# Designing a minibinder against thioredoxin H2-2

An isoleucine on a strand of thioredoxin H2-2, from flowering plants (Mesangiospermae), marked the spot where the helices and sheet of a 69-residue minibinder came together. All structures and binding outcomes described here came from prediction, and none was measured.

Target sequence: MMVINFTASWCGPCRTIEPAIKVLAAKFTDVIFVKIDVDELMSVSEEWKVQTMPTFVLVKKGMEVDKVVGAKKDELQRKIERQRF

Starting binder: MKEFYEKLIEKIVKINFPDYEVVAAYLKEQTEDIVIFEVVIKDKDGKEYSIEFIFPSEEFKEEIEKLLQ

Backbone model:
């Protein structure tokens, strides 16, 4: 499973949650995290229909299986736990 | 070690970002728990972008390989 972290340099909440993302990456050894700056890769953010930063898209086999809108670390962890199977 | 992650990165990009091609991957950070790569990709027009990948550390290699399933 992969988690795409759509972020932007102007996004304070995005920077605040980064340490928690590293903790989750260390905890879930079967999950890969990818950080994408929407201002640099706008076509990718549009393809995945991301309008709010941060947004975390949970992906299996190239397909969205869930989404977390906002810097909600506990919701992100719970959704990762449900989807990693 | 770098070669393993480069192959994995190429597969992930091919599946999830098919309009882009991997140009290079650079080891940015490595701890006991995670490995972070900065990956340069290019679009069809040849414009380059940088994205960051965080992987579990190499000791979880078998678990990481299952991510391509």

That isoleucine, target Ile32, lay against binder Leu8, Ile12, Phe55 and Leu67. Beside it, the binder's third strand made backbone hydrogen bonds to target Phe33 and Lys35, while binder Phe17 and Tyr20 reached from a loop into a hydrophobic patch around target Val44. Each trial edited the parent sequence, meaning the best binder up to that point.

## The flanking helices and the surface around target Ile32

Trial 1 put glutamate in place of Tyr20 and alanine in place of Ile34, and computed binding went down. Glutamate failed to reproduce the ring's packing against target Leu41 and Val44, and alanine no longer reached target Lys22, Ala25 and Ala26. Either loss of nonpolar contact could have been responsible.

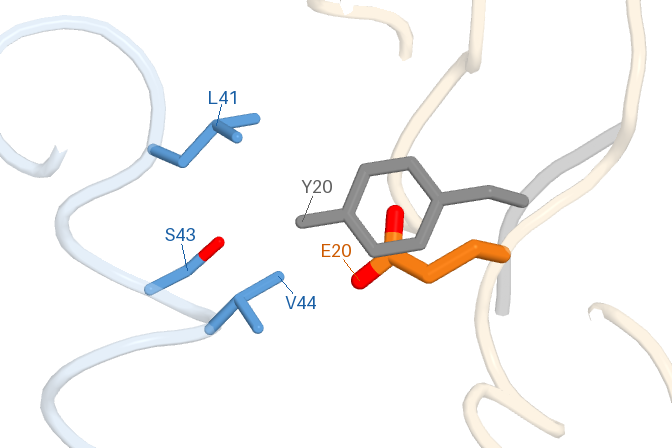
Glutamate (orange) in place of binder Tyr20 (gray), with target Leu41, Ser43 and Val44 in blue. Only one of the repeated predictions is pictured each time, with dashes for its possible hydrogen bonds; the discussion ignores those that don't recur across predictions.

With aspartate in place of Ile12, leucine in place of Pro56 and tyrosine in place of Leu67, trial 2 was predicted to bind more weakly. Leu56 added a contact with target Ala26, but positions 12 and 67 both stopped packing against target Ile32. Setting a charge beside that hydrophobic side chain was one plausible cost.

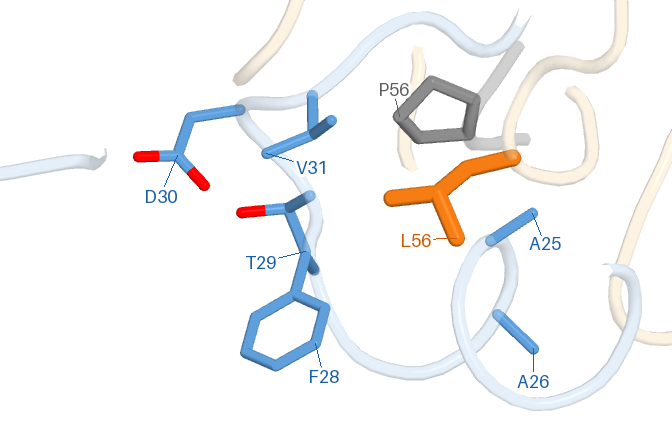
Leucine in place of binder Pro56, near target Ala26 and Thr29.

Trial 3 used leucine in place of Ile12, arginine in place of Glu59 and valine in place of Leu67. Computed binding went up, and all three entered the parent sequence. Leu12 and Val67 kept aliphatic contact with target Ile32, and Val67 traded target Asp30 for Met1, perhaps a better match for a nonpolar side chain. Position 59 had no lasting target contact before or after.

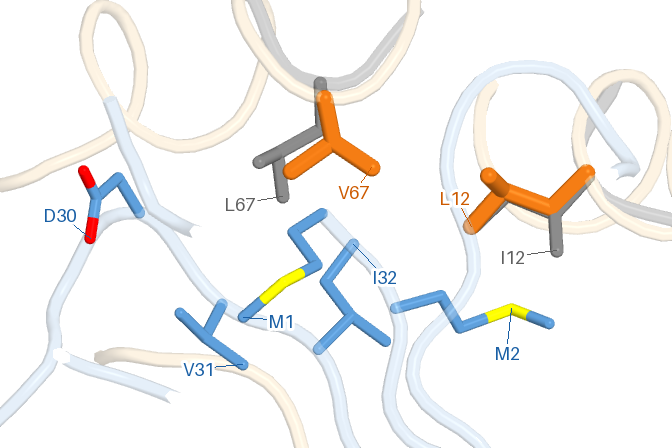
Valine in place of binder Leu67 and leucine in place of Ile12, around target Met1 and Ile32.

Histidine in place of Tyr20, tyrosine in place of Phe53 and methionine in place of Ile54 lowered computed binding in trial 4. The new strand residues touched more of the target, but His20 only grazed target Leu41 and Val44, and binder Phe17 lost target Met2 and Ile4. The losses in the loop may have outweighed the gains along the strand.

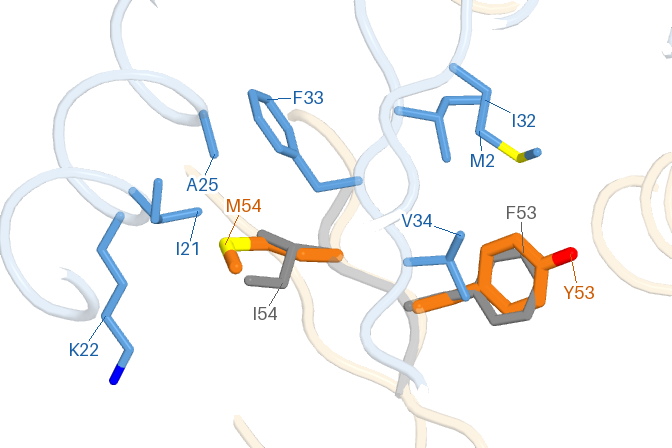
Methionine in place of binder Ile54 and tyrosine in place of Phe53, with target Lys22, Ile32, Phe33 and Val34.

Trial 5 tested phenylalanine in place of Tyr20 alone, and computed binding held about level. The ring still covered target Leu41 and Val44, although the tyrosine's hydrogen bond to target Ser43 was gone. This suggested that the ring mattered more than its hydroxyl. The parent sequence kept tyrosine.

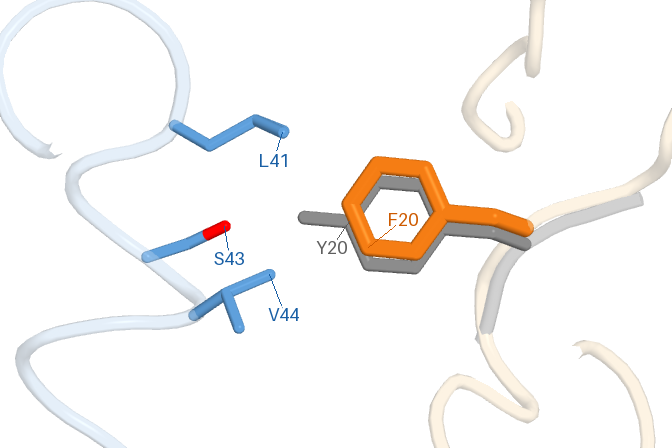
Phenylalanine in place of binder Tyr20, beside target Leu41, Ser43 and Val44.

## The target's loops and the patch around its Leu41

Trial 6 combined arginine in place of Ile15, histidine in place of Phe60 and aspartate in place of Glu63. It was predicted to bind more tightly and became the parent sequence. Arg15 kept the contact with target Lys61 and added Gly62. His60 and Asp63 stayed on target Thr29, with the aspartate retaining a hydrogen bond and also touching target Asp30. Polar side chains may have suited these loops, though no edit could be credited alone.

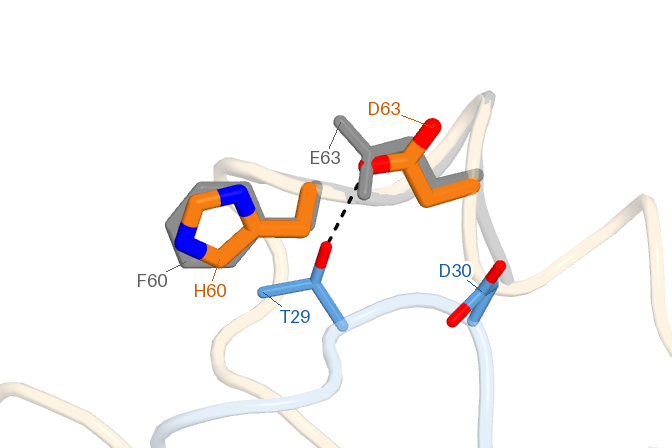
Aspartate in place of binder Glu63 and histidine in place of Phe60, by target Thr29 and Asp30.

In trial 7, tyrosine in place of Phe17, alanine in place of Ile34 and arginine in place of Glu52 sent computed binding sharply down. The variant could not be placed reliably, so only the old contacts offered clues. Phe17 had sat among target Met2, Ile4, Ile36 and Val44, a poor setting for a hydroxyl. Ile34 had covered a target helix, and Glu52 had formed a salt bridge with target Lys35, which arginine would tend to repel.

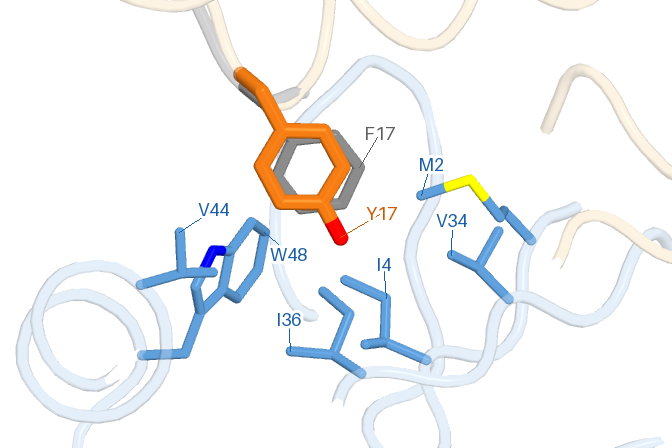
Tyrosine in place of binder Phe17, overlaid on the earlier design's pose, with target Met2, Ile4, Ile36 and Val44.

Trial 8 carried phenylalanine in place of Leu12, tryptophan in place of Tyr20 and asparagine in place of Asp33, and was predicted to bind far more weakly. Each edited position kept its partners, but binder Leu8 lost target Ile32, binder Arg15 lost target Gly62, and binder Phe17 lost target Val44. The larger rings may have displaced their neighbors.

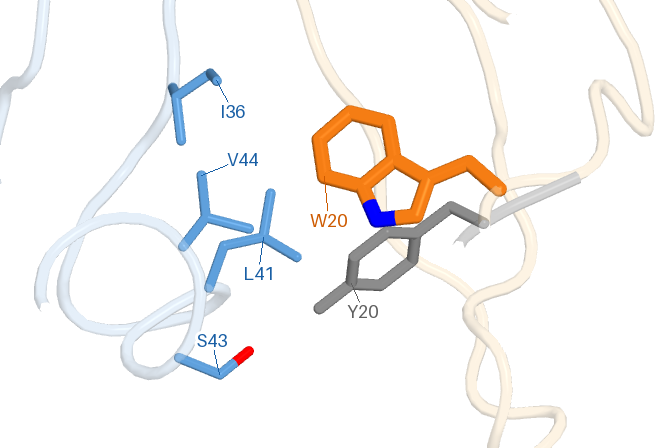
Tryptophan in place of binder Tyr20, near target Leu41 and Val44.

Valine in place of Tyr49, glycine in place of Ile51 and serine in place of Gln69 brought computed binding down in trial 9. Val49 still met target Glu40 and Leu41, and Ser69 stayed marginal. Glycine gave up the isoleucine's light contacts with target Val34, Ile36 and Leu41, and its flexibility may also have loosened the pairing strand.

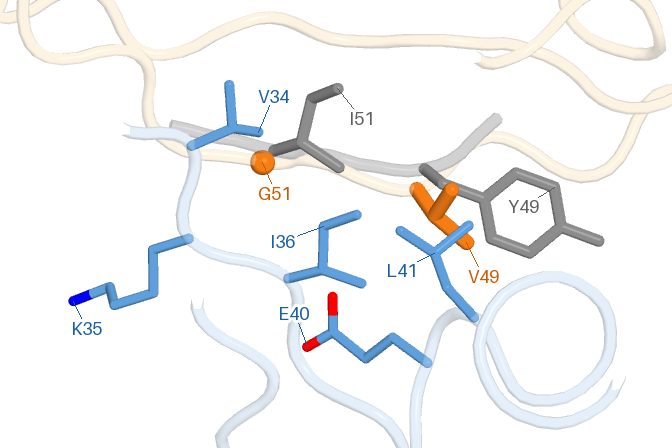
Valine in place of binder Tyr49 and glycine in place of Ile51, with target Ile36, Glu40 and Leu41.

## The paired strands and the target's lysines

Trial 10 introduced methionine in place of Ile36, alanine in place of Ile41 and glutamine in place of Glu52, and predicted binding weakened. Binder Met36 gained packing against target Lys22, while Ala41 lost a faint contact with target Leu41. Gln52 preserved the backbone bond to target Lys35 without the salt bridge. The cost could have come from the lost charge or from altered packing within the binder.

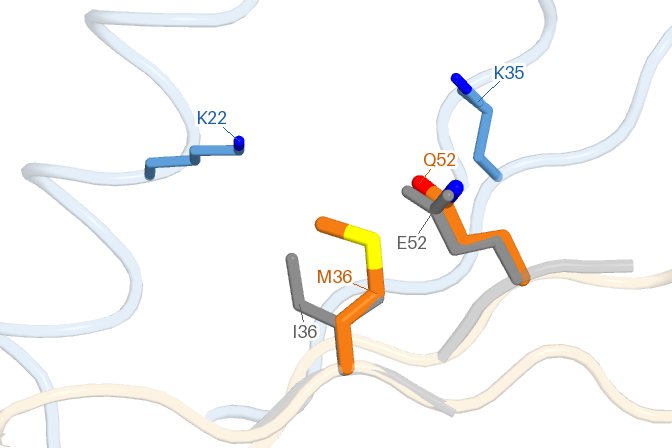
Glutamine in place of binder Glu52 and methionine in place of binder Ile36, with target Lys22 and Lys35.

The only edit in trial 11 was valine in place of Pro56, and computed binding fell. Valine kept target Thr29 and added Ala26, as leucine had in trial 2, so the contacts did not explain the result. Proline's restricted backbone may have helped shape the end of the strand.

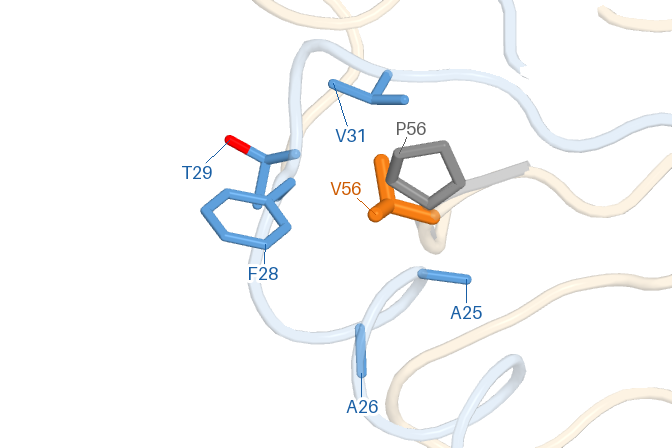
Valine in place of binder Pro56, next to target Ala26 and Thr29.

Leucine in place of Glu29 left computed binding essentially unchanged in trial 12 and was not kept. The salt bridge to target Lys22 disappeared with no new contact to replace it. Surface ion pairs often contribute little, because water solvates the separated charges well.

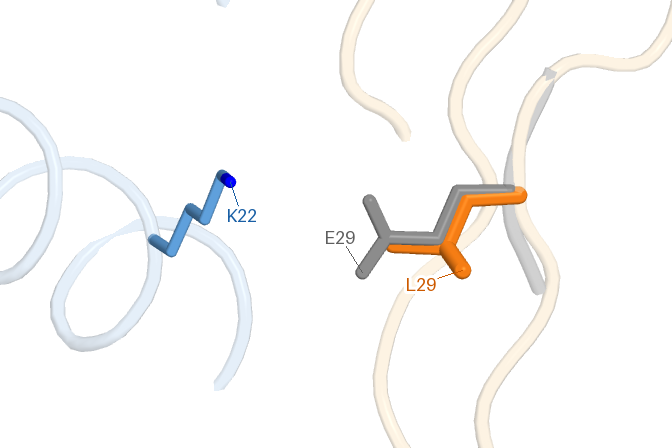
Leucine in place of binder Glu29, with target Lys22.

Trial 13, with glutamate in place of Asn16, alanine in place of Ile51 and leucine in place of Ile54, was predicted to bind more weakly. Yet Glu16 gained a hydrogen bond to the backbone of target Gly62, and Leu54 lay against target Ile21, Lys22, Ala25 and Phe33. Binder Arg15 lost target Gly62, but a less visible cost may have been the removal of two beta-branched residues, which favor strand geometry.

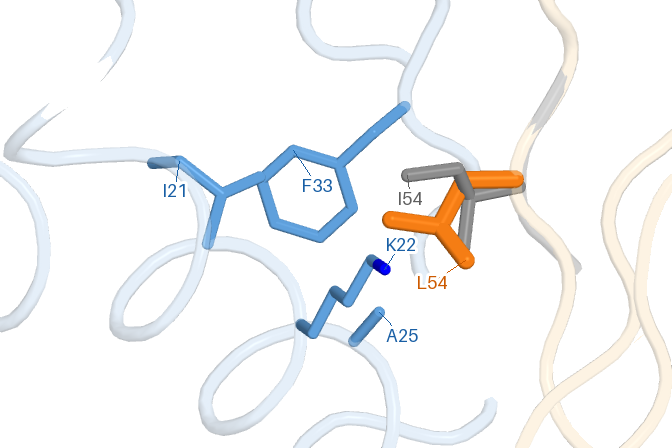
Leucine in place of binder Ile54, among target Ile21, Lys22, Ala25 and Phe33.

Trial 14 put glycine in place of Phe55, with little effect on computed binding, and the parent sequence stood. Glycine hardly reached target Ile32, but binder Tyr5 and Phe53 now packed there, possibly compensating for the missing ring.

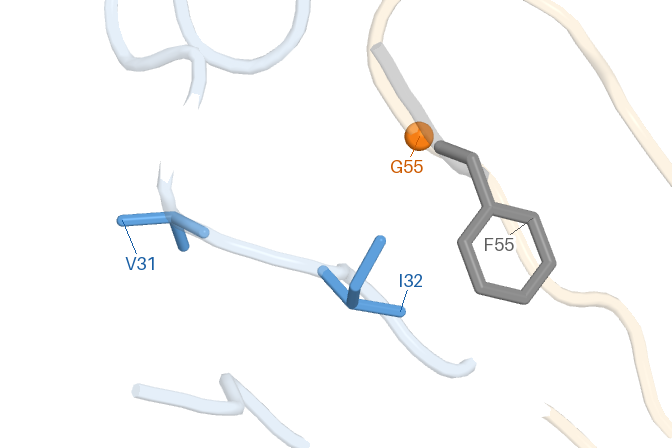
Glycine in place of binder Phe55, beside target Val31 and Ile32.

## The face of the target's sheet and the periphery

Threonine in place of Asn16 and isoleucine in place of Phe55 raised computed binding in trial 15, and both were carried forward. Thr16 kept target Met2 and added Trp48, plausibly helped by its methyl group. Ile55 stayed on target Ile32, joined by binder Phe53, while binder Leu12 reached target Met2. Broader nonpolar packing was a likely explanation, though neither edit was tested alone.

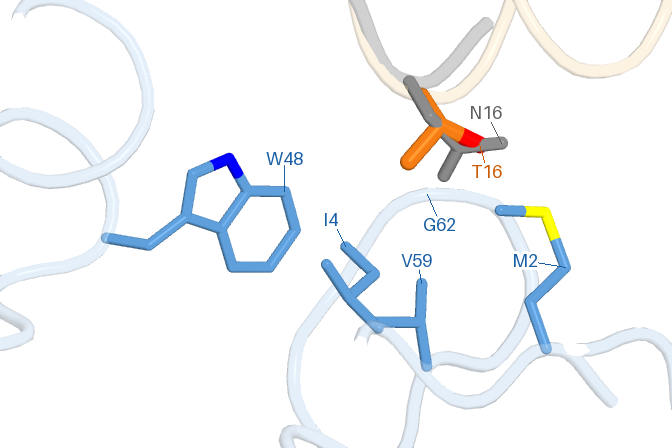
Threonine in place of binder Asn16, near target Met2 and Trp48.

Trial 16 paired alanine in place of Glu29 with tyrosine in place of Glu52. It was predicted to bind about as well as the parent sequence and was not adopted. The salt bridges to target Lys22 and Lys35 both vanished, while Tyr52 maintained packing and the backbone bond. Lost charge alone therefore seemed a poor explanation for trial 10.

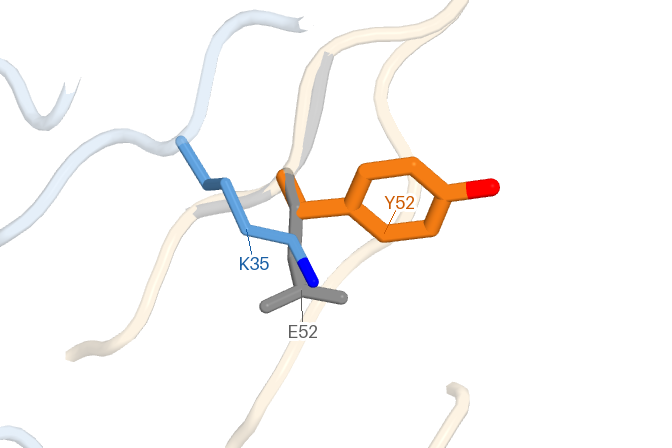
Tyrosine in place of binder Glu52, with target Lys35.

With glycine in place of the binder's Met1, computed binding went up in trial 17, and the edit joined the parent sequence. Neither residue made a persistent contact with the target, so the contacts left this gain unexplained.

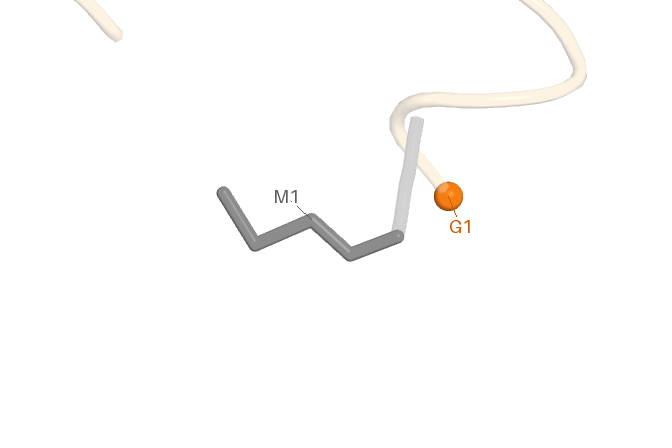
Glycine in place of binder Met1, with the old binder overlaid on the new pose and no target residue near enough to draw.

Trial 18 placed leucine in place of Ile34 and proline in place of Glu52, and computed binding scarcely moved, so neither was kept. Leucine covered target Lys22, Ala25 and Ala26 as isoleucine had. Proline lost the salt bridge but retained the backbone bond to target Lys35, presumably through its carbonyl, since it has no amide hydrogen.

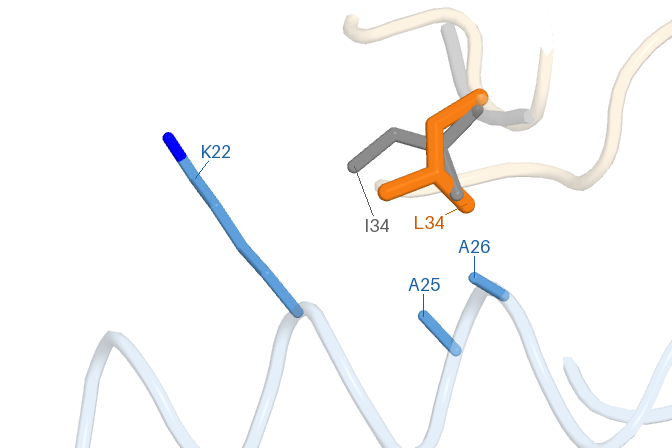
Leucine in place of binder Ile34, against target Lys22, Ala25 and Ala26.

## The interface as a whole

The best design came from trial 17 and was predicted to bind far more tightly than the start. Its edited residues were Gly1, Leu12, Arg15, Thr16, Ile55, Arg59, His60, Asp63 and Val67.

Final binder: GKEFYEKLIEKLVKRTFPDYEVVAAYLKEQTEDIVIFEVVIKDKDGKEYSIEFIIPSERHKEDIEKVLQ

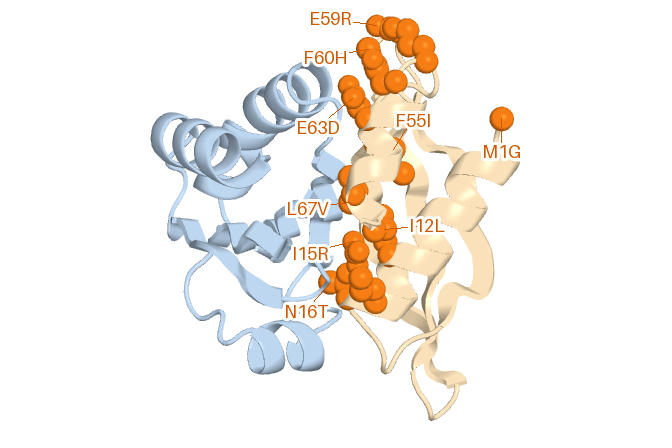
The final complex, with the target pale blue, the binder pale orange and side chains that differ from the start as orange spheres.

The predictions favored a binder whose backbone at positions 52 and 54 paired with target Lys35 and Phe33, and which surrounded target Ile32 with aliphatic side chains at 8, 12, 55 and 67, although 55 tolerated glycine. On one flank they favored binder Phe17 and a tyrosine or phenylalanine at 20, over target Leu41 and Val44. On the other they favored isoleucine or leucine at 34, against the target helix. Threonine at 16 and polar residues at 15, 60 and 63 belonged to combinations that raised computed binding, whereas the salt bridges to the target's lysines appeared dispensable.

The predictions disfavored replacing binder Pro56. With less certainty, because the edits came in groups, they also disfavored a charge or bulky ring at 12, tyrosine at 17, glutamate, histidine or tryptophan at 20, very small residues at 34 or 51, and the loss of isoleucine at 54.